# Nanobody substitutions against the sensory rhodopsin transducer

The starting design is a 123-residue nanobody that sits against strands and neighbouring loops of its target, the sensory rhodopsin transducer. All structures and binding changes here are computed predictions, not observations.

Target sequence: MEAYGEKVWLIPDAYFPTYSSGRFPSHEAVCLLNTGERDANVELTLFFEEREPLTGFCVTCPAARTRHVRMDQLKSEEGHGIPAGVPYSILVQSDIPIVVQYSRMDTTQAEMALMTTMAYQGNGNGR

Starting design: DVQLVESGGGLVQPGGSLRLSCAASGFDADSSFLGWFRQAPGKEREFIGAIIWVIGLPFYAVSEWGRFTISRDNSKNTLYLQMNSLRPEDTAVYYCAAYLLFESGSRHDFKYWGQGTLVTVSS

Backbone model:
């Protein structure tokens, strides 16, 4: 059975703060859903306002599972973390179709802020 | 079978321009980076830059910014390297390479290579 979703997704607005206030740490997640029969291999490319993209952020999402990727904990194949406190965008590429959601919790002050959105579906033909 | 064939190398005067082409086949357009490397005599192979094929977005090694431009023609499966303001130090064999993001059994790296095209910049 073919997996639902797409192989290419875009998240224009990502950011996590350098600190947290209170009990809940600030964080963000890229949430993956794999409805397929094989593990999904996923690579993230990060885009910035003032520097070239960063590549090589690899994750897997097992068959028939979800994976919530904590961006504050993710490292590239070369061991580089994602810069905190710098706005960025995410290109998500997968070898099989997946469904992608982004969420962010900002706890830099007691009035916590939450945001969630489905990623924008990219397709290789849609430019 | 990934196949990469470079063309467009040759002799050019300092300050001149040259465009290299790489005819590519056998890669997955949704999950491949295609890029350019060079190797000067007696030196290690050097990354110039690559293109994220599915969206057509190039990125470059820091040292190459400004003189070289990478582009692609998706309809022809062709990668280009536009080189301007050439210097004798740019003399090298230029290689097209492909990184297939999800190939099993390998590190995630450029694995497929063309045979190279020689660029000579001399006064």
């Amino acid at each position: 059975m073919e997996a639902y979703g797409e192989k290419v997704w875009l998240i224009p607005d990502a950011y996590f703060p350098t600190y947290s206030s209170g009990r809940f740490p600030s964080h963000e997640a890229v949430c993956l859903l794999n409805t397929g029969e094989r593990d999904a291999n996923v690579e993230l490319t990060l885009f910035f306002e003032e520097r070239e993209p960063l590549t090589g952020f690899c994750v897997t999402c097992p068959a028939a599972r979800t994976r919530h990727v904590r961006m504050d904990q993710l490292k590239s194949e070369e061991g580089h973390g994602i810069p905190a406190g710098v706005p960025y965008s995410i290109l998500v590429q997968s070898d099989i179709p997946i469904v992608v959601q982004y969420s962010r919790m900002d706890t830099t002050q007691a009035e916590m802020a939450l945001m969630t959105t489905m990623a924008y579906q990219g397709n290789g033909n849609g430019r | 079978d990934v196949q990469l064939v470079e063309s467009g190398g040759g002799l050019v005067q300092p300050g001149g321009s040259l465009r290299l082409s790489c005819a590519a086949s056998g890669f997955d357009a949704d999950s491949s980076f295609l890029g350019w490397f060079r190797q000067a005599p007696g030196k290690e192979r050097e990354f110039i830059g690559a293109i994220i094929w599915v969206i057509g977005l190039p990125f470059y090694a820091v040292s190459e910014w400004g003189r070289f431009t990478i582009s692609r023609d998706n309809s022809k499966n062709t990668l280009y390297l536009q080189m301007n303001s050439l210097r004798p130090e740019d003399t090298a064999v230029y290689y097209c390479a492909a990184y297939l993001l999800f190939e099993s059994g390998s590190r995630h790296d450029f694995k497929y290579w063309g045979q190279g095209t020689l660029v000579t910049v001399s006064s």

Numbering is sequential along each chain, not by an antibody scheme. In the binder's CDR1, D30 makes a backbone hydrogen bond to target Q93, and F33 rests on target T55. In CDR2, I52 meets target F47 and L91, while V54, L57 and F59 lie against target V8, F47 and P53, respectively. In CDR3, Y99 hydrogen bonds to target E43, L101 contacts target E43 and Q93, F102 covers target N41 to E43 and Q93 to D95, and H108 reaches target C58.

Each design is built on, and compared with, the best so far, called the template.

## F to H at position 33

The predicted interface is likely worse than the template's. Binder F33 lays its ring against target T55, whereas the design with the smaller, more polar histidine cannot be placed reliably. Lost hydrophobic contact is a possible cause in this background. The template keeps F33.

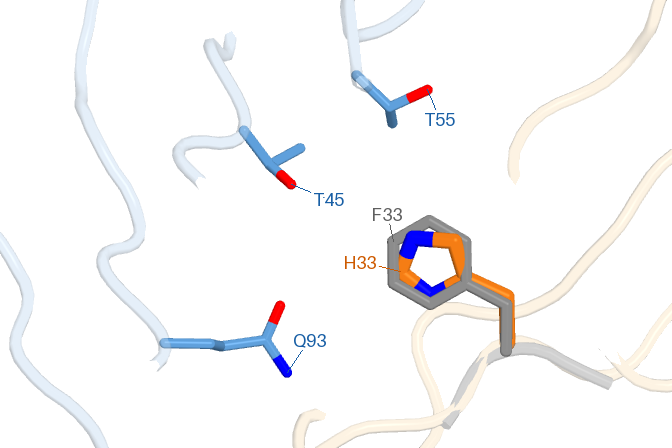
F to H at position 33, with the old side chain in gray, the new one in orange and target T45, T55 and Q93 in blue. Each close-up shows one of several predicted models, with close polar atoms joined by dashes; the text goes by what most predictions agree on, which may be fewer bonds.

## V to H at position 54

Predicted binding moves downward. Binder V54 makes a nonpolar contact with target V8, and with histidine no dependable binding arrangement emerges. A larger, polar ring may suit that neighbour poorly. V54 stays.

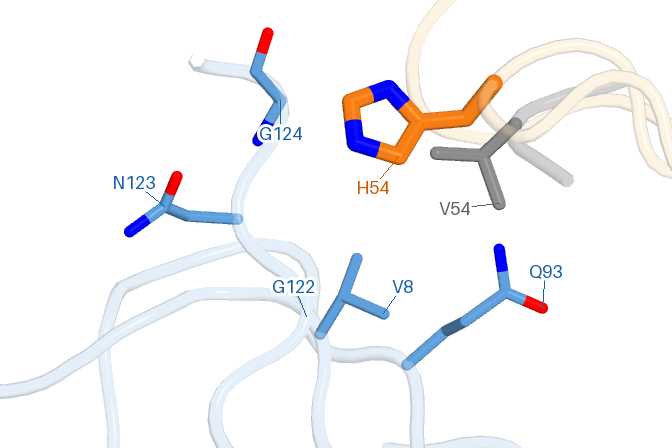
V to H at position 54, near target V8, Q93 and G122 to G124.

## I to V at position 55

Of the template and this variant, the better predicted binder is the variant. Either side chain only grazes target L91. Elsewhere, binder Y60 gains a backbone hydrogen bond to target E52, and binder H108 leaves target C58. Removing one carbon may let the nanobody settle differently, though the local contact does not explain the gain. V55 is carried forward.

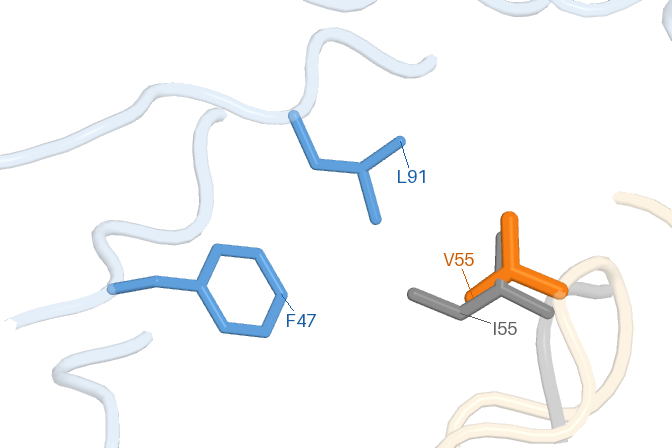
I to V at position 55, beside target F47 and L91.

## L to F at position 101

This design is predicted to be a far worse binder. In the template, binder L101 leans on target Q93; with phenylalanine, the nanobody's placement is uncertain. The rigid ring may fit poorly where leucine sits, and L101 is retained.

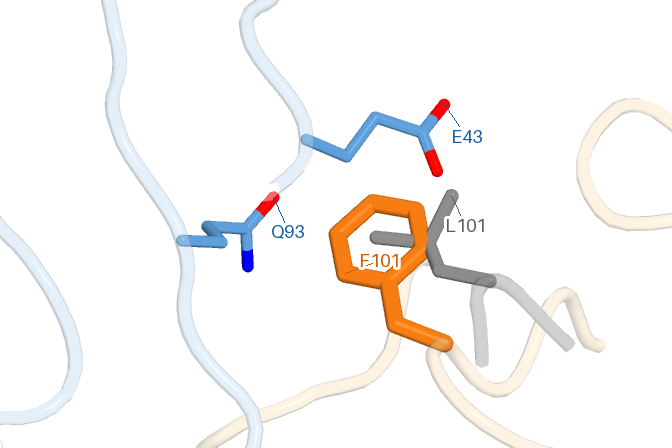
L to F at position 101, with target E43 and Q93.

## Y to R at position 99

If arginine is introduced here, binding is expected to improve. The hydrogen bond from binder Y99 to target E43 becomes a salt bridge, and binder V54 gains contact with target Q93. A flexible, positively charged side chain is plausibly a better partner for the carboxylate than a neutral hydroxyl is. R99 joins the template.

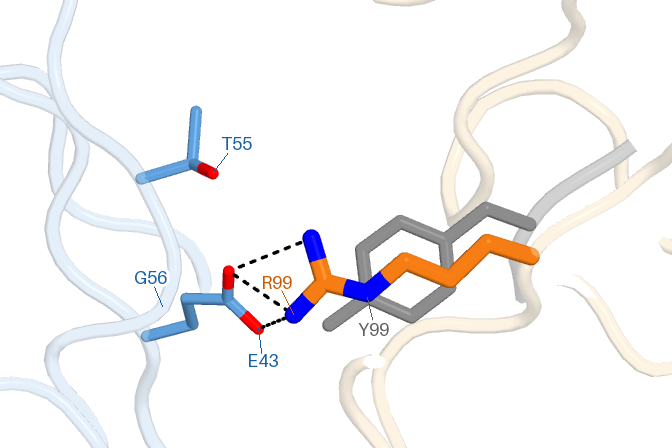
Y to R at position 99, with target E43, T55 and G56.

## F to H at position 33 and L to T at position 57

Following these two substitutions, the complex shows improved predicted binding. Binder H33 keeps the contact with target T55, and binder T57 keeps that with target F47. Binder L101 picks up target E43, while binder V54 eases away from target Q93.

Histidine at 33 ranks worse alone in the starting design, but it now has V55, R99 and T57 for company. Its effect may depend on that context, and neither new substitution can take the credit alone. Both enter the template.

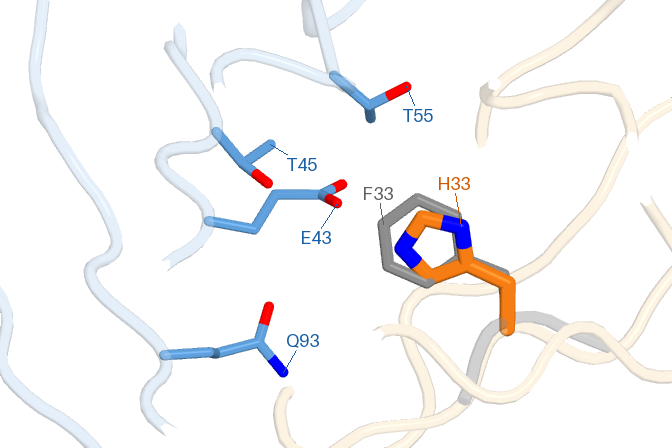
F to H at position 33, among target E43, T45, T55 and Q93.

## H to N at position 33 and V to Y at position 54

The modelled interface is likely poorer than the template's. Binder N33 only brushes target T55, where histidine makes fuller contact. Binder Y54 presses on target V8, whereas valine only skims target V8 and Q93. Losing the ring at 33, adding bulk at 54, or both could be responsible. Neither substitution is kept.

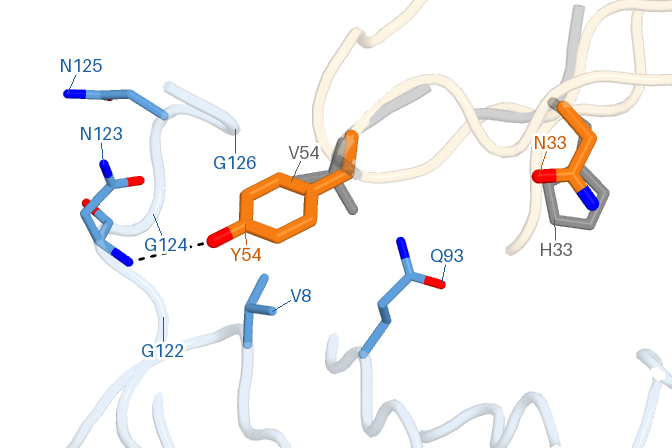
V to Y at position 54 and H to N at position 33, with target V8, Q93 and G122 to G126.

## T to I at position 57

Predicted binding moves neither clearly up nor down. Both side chains branch at the beta carbon and lie against target F47, which suggests that threonine's hydroxyl is not essential. Binder D30 and V54 gain contact with target V8, without evident benefit. T57 stays.

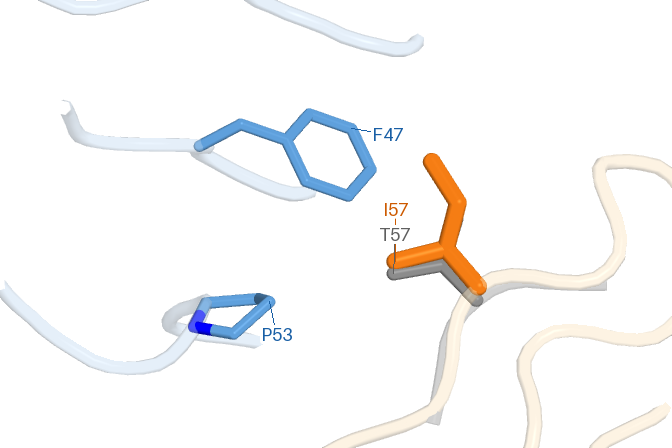
T to I at position 57, beside target F47 and P53.

## L to M at position 101

Between the template and this variant, neither is the clearly better predicted binder. Methionine lies against target E43 and Q93, as leucine does. It is nonpolar, flexible and similar in volume, so it probably fills the same space. The template keeps L101.

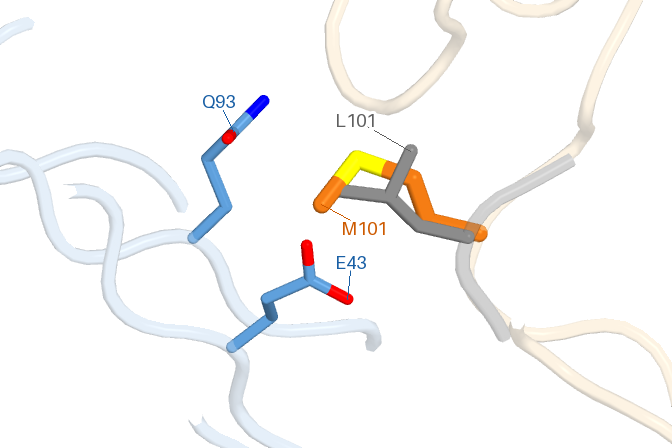
L to M at position 101, with target E43 and Q93.

## R to T at position 107

This substitution is probably neutral for predicted binding. Neither arginine nor threonine at this CDR3 position holds a lasting contact with the target, which may be why size and charge matter so little. R107 remains.

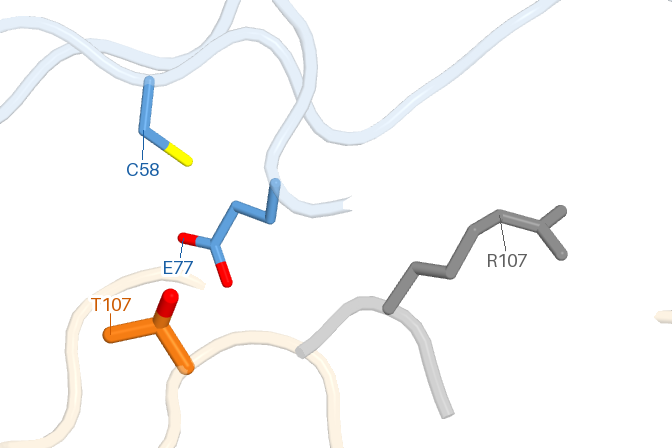
R to T at position 107, with target C58 and E77 and the old binder laid onto the new pose.

## L to F at position 101 in the updated template

If phenylalanine is introduced now, the prediction is severe impairment of binding. Where leucine meets target E43 and Q93, binder F101 spreads over target N41 to E43 and Q93 to D95. This is the patch used by binder F102, which loses target Q93, so the adjacent rings may compete.

Binder D28 gains a salt bridge with target K7, and binder D30 reaches target V8, but added contacts need not mean a better design. L101 stays.

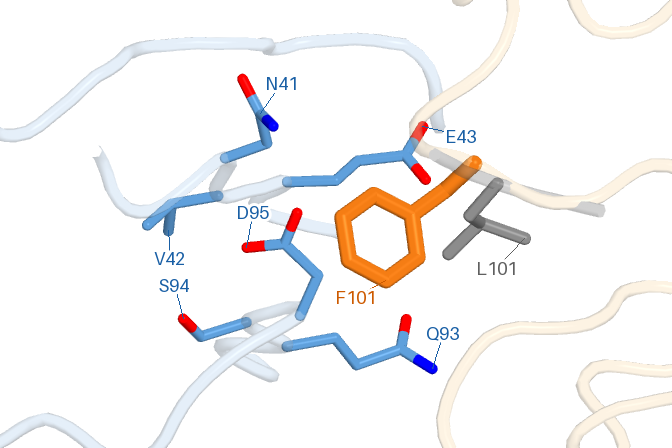
L to F at position 101, with target N41 to E43 and Q93 to D95.

## R to A at position 99

Following this substitution, the modelled complex shows weaker binding. Alanine has neither the reach nor the charge to keep the salt bridge with target E43. Binder F59 also loses target P53, and binder L101 loses target Q93. New contacts from binder D30 and V54 to target V8, and from binder R107 to target C58, apparently do not compensate. R99 is retained.

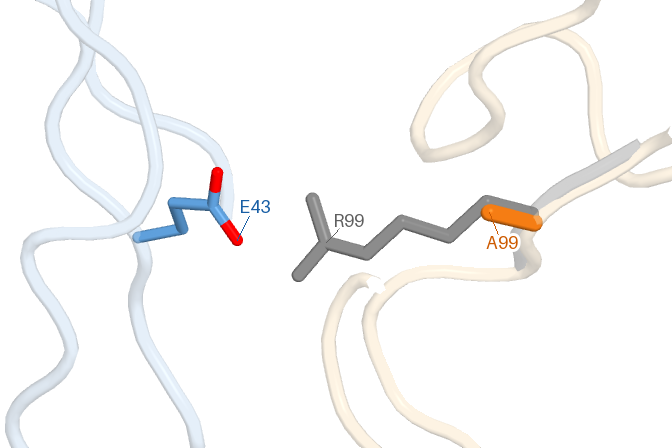
R to A at position 99, with target E43.

## V to W at position 55

The predicted interface is much worse than the template's. Binder V55 by now nestles against target L91, and the tryptophan design cannot be positioned with confidence. Since valine also outranks isoleucine, room here appears limited. V55 stays.

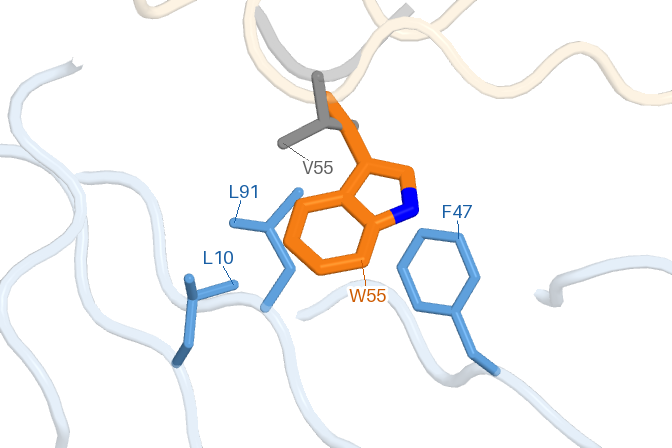
V to W at position 55, near target L10, F47 and L91.

## F to I at position 59

Predicted binding stays about level. Binder F59 touches target P53 and T55, while isoleucine keeps only the proline. Nonpolar contact with target P53 may be enough, with no need for an aromatic ring. The template keeps F59.

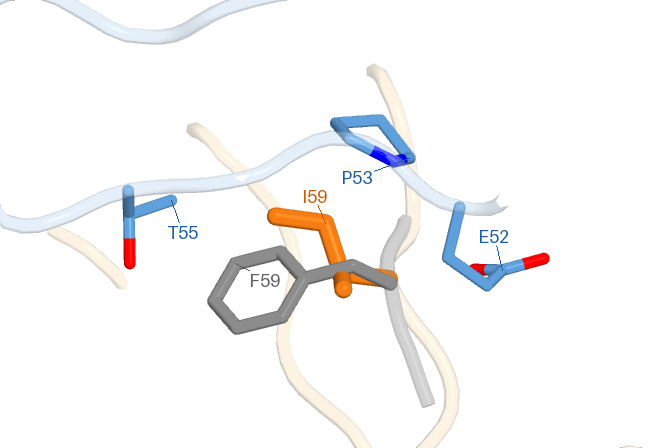
F to I at position 59, beside target E52, P53 and T55.

## L to V at position 101

Of the two designs, the template is by far the better predicted binder. Valine still meets target E43 and Q93, but binder F102 loses target V42. Binder D28 gains a salt bridge with target K7, and binder D30 contacts target V8. The shorter, beta-branched residue may shift CDR3, though the contacts do not explain so large a drop. L101 remains.

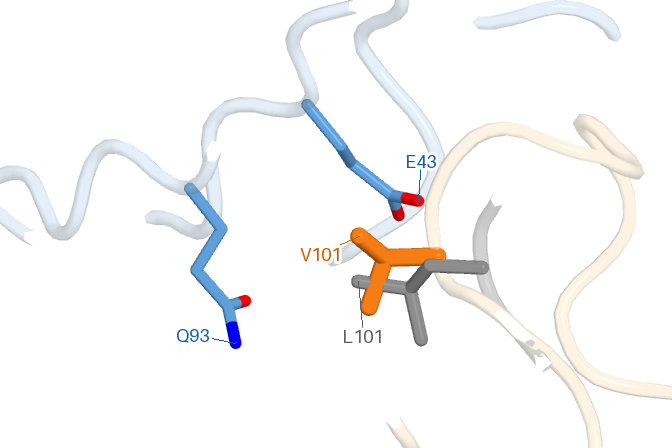
L to V at position 101, with target E43 and Q93.

## I to S at position 52

This design is expected to be a much poorer binder. Binder I52 makes only light contact with target T45, F47, L91 and Q93, yet serine leaves the nanobody without a reliable placement. Isoleucine may shield this partly hydrophobic surface or support the shape of CDR2, as a small polar residue would struggle to do. I52 is kept.

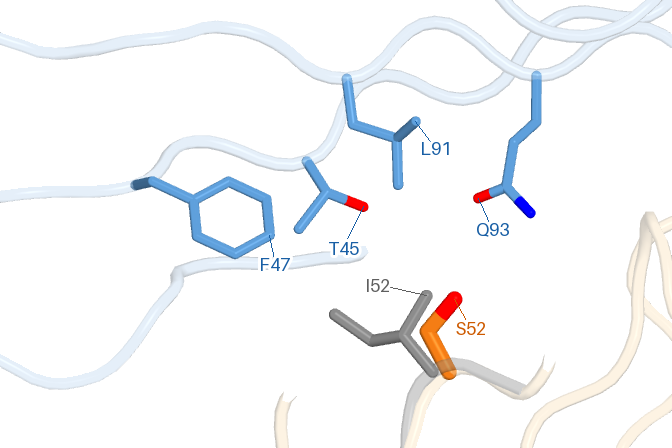
I to S at position 52, with target T45, F47, L91 and Q93 and the variant laid onto the template's pose.

## The final design

The best design of the series carries F to H at position 33, I to V at position 55, L to T at position 57 and Y to R at position 99. Its predicted binding is far better than that of the starting design, and its interface is modelled with moderate confidence.

Final design: DVQLVESGGGLVQPGGSLRLSCAASGFDADSSHLGWFRQAPGKEREFIGAIIWVVGTPFYAVSEWGRFTISRDNSKNTLYLQMNSLRPEDTAVYYCAARLLFESGSRHDFKYWGQGTLVTVSS

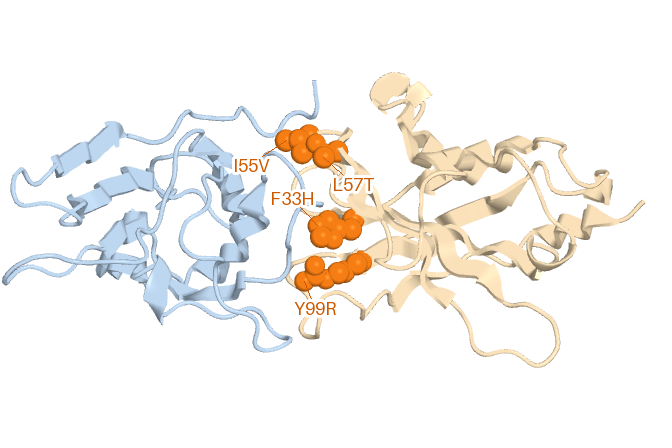
The whole final complex, with the target in pale blue, the binder in pale orange and the side chains that differ from the start as orange spheres.

## What this target wants from a binder

In CDR3, the predictions favor arginine at binder position 99, pairing with target E43. Position 101 suits a medium-sized nonpolar side chain, leucine or methionine, against target E43 and Q93. Binder F102, never varied, covers the adjoining surface.

In CDR2, they favor hydrophobic isoleucine at 52 and compact valines at 54 and 55, the latter against target L91. There is more freedom at 57, where threonine or isoleucine meets target F47, and at 59, where phenylalanine or isoleucine meets target P53. In CDR1, a ring at 33 lies on target T55, with histidine favored only in combination with other substitutions. Hydrogen bonds involving backbone atoms complete the interface, linking binder D30, Y60 and N74 to target Q93, E52 and G126, respectively.

The predictions weigh most heavily against phenylalanine or valine at binder position 101, tryptophan at 55 and serine at 52. They also discourage histidine at 54 and giving up the salt bridge at 99.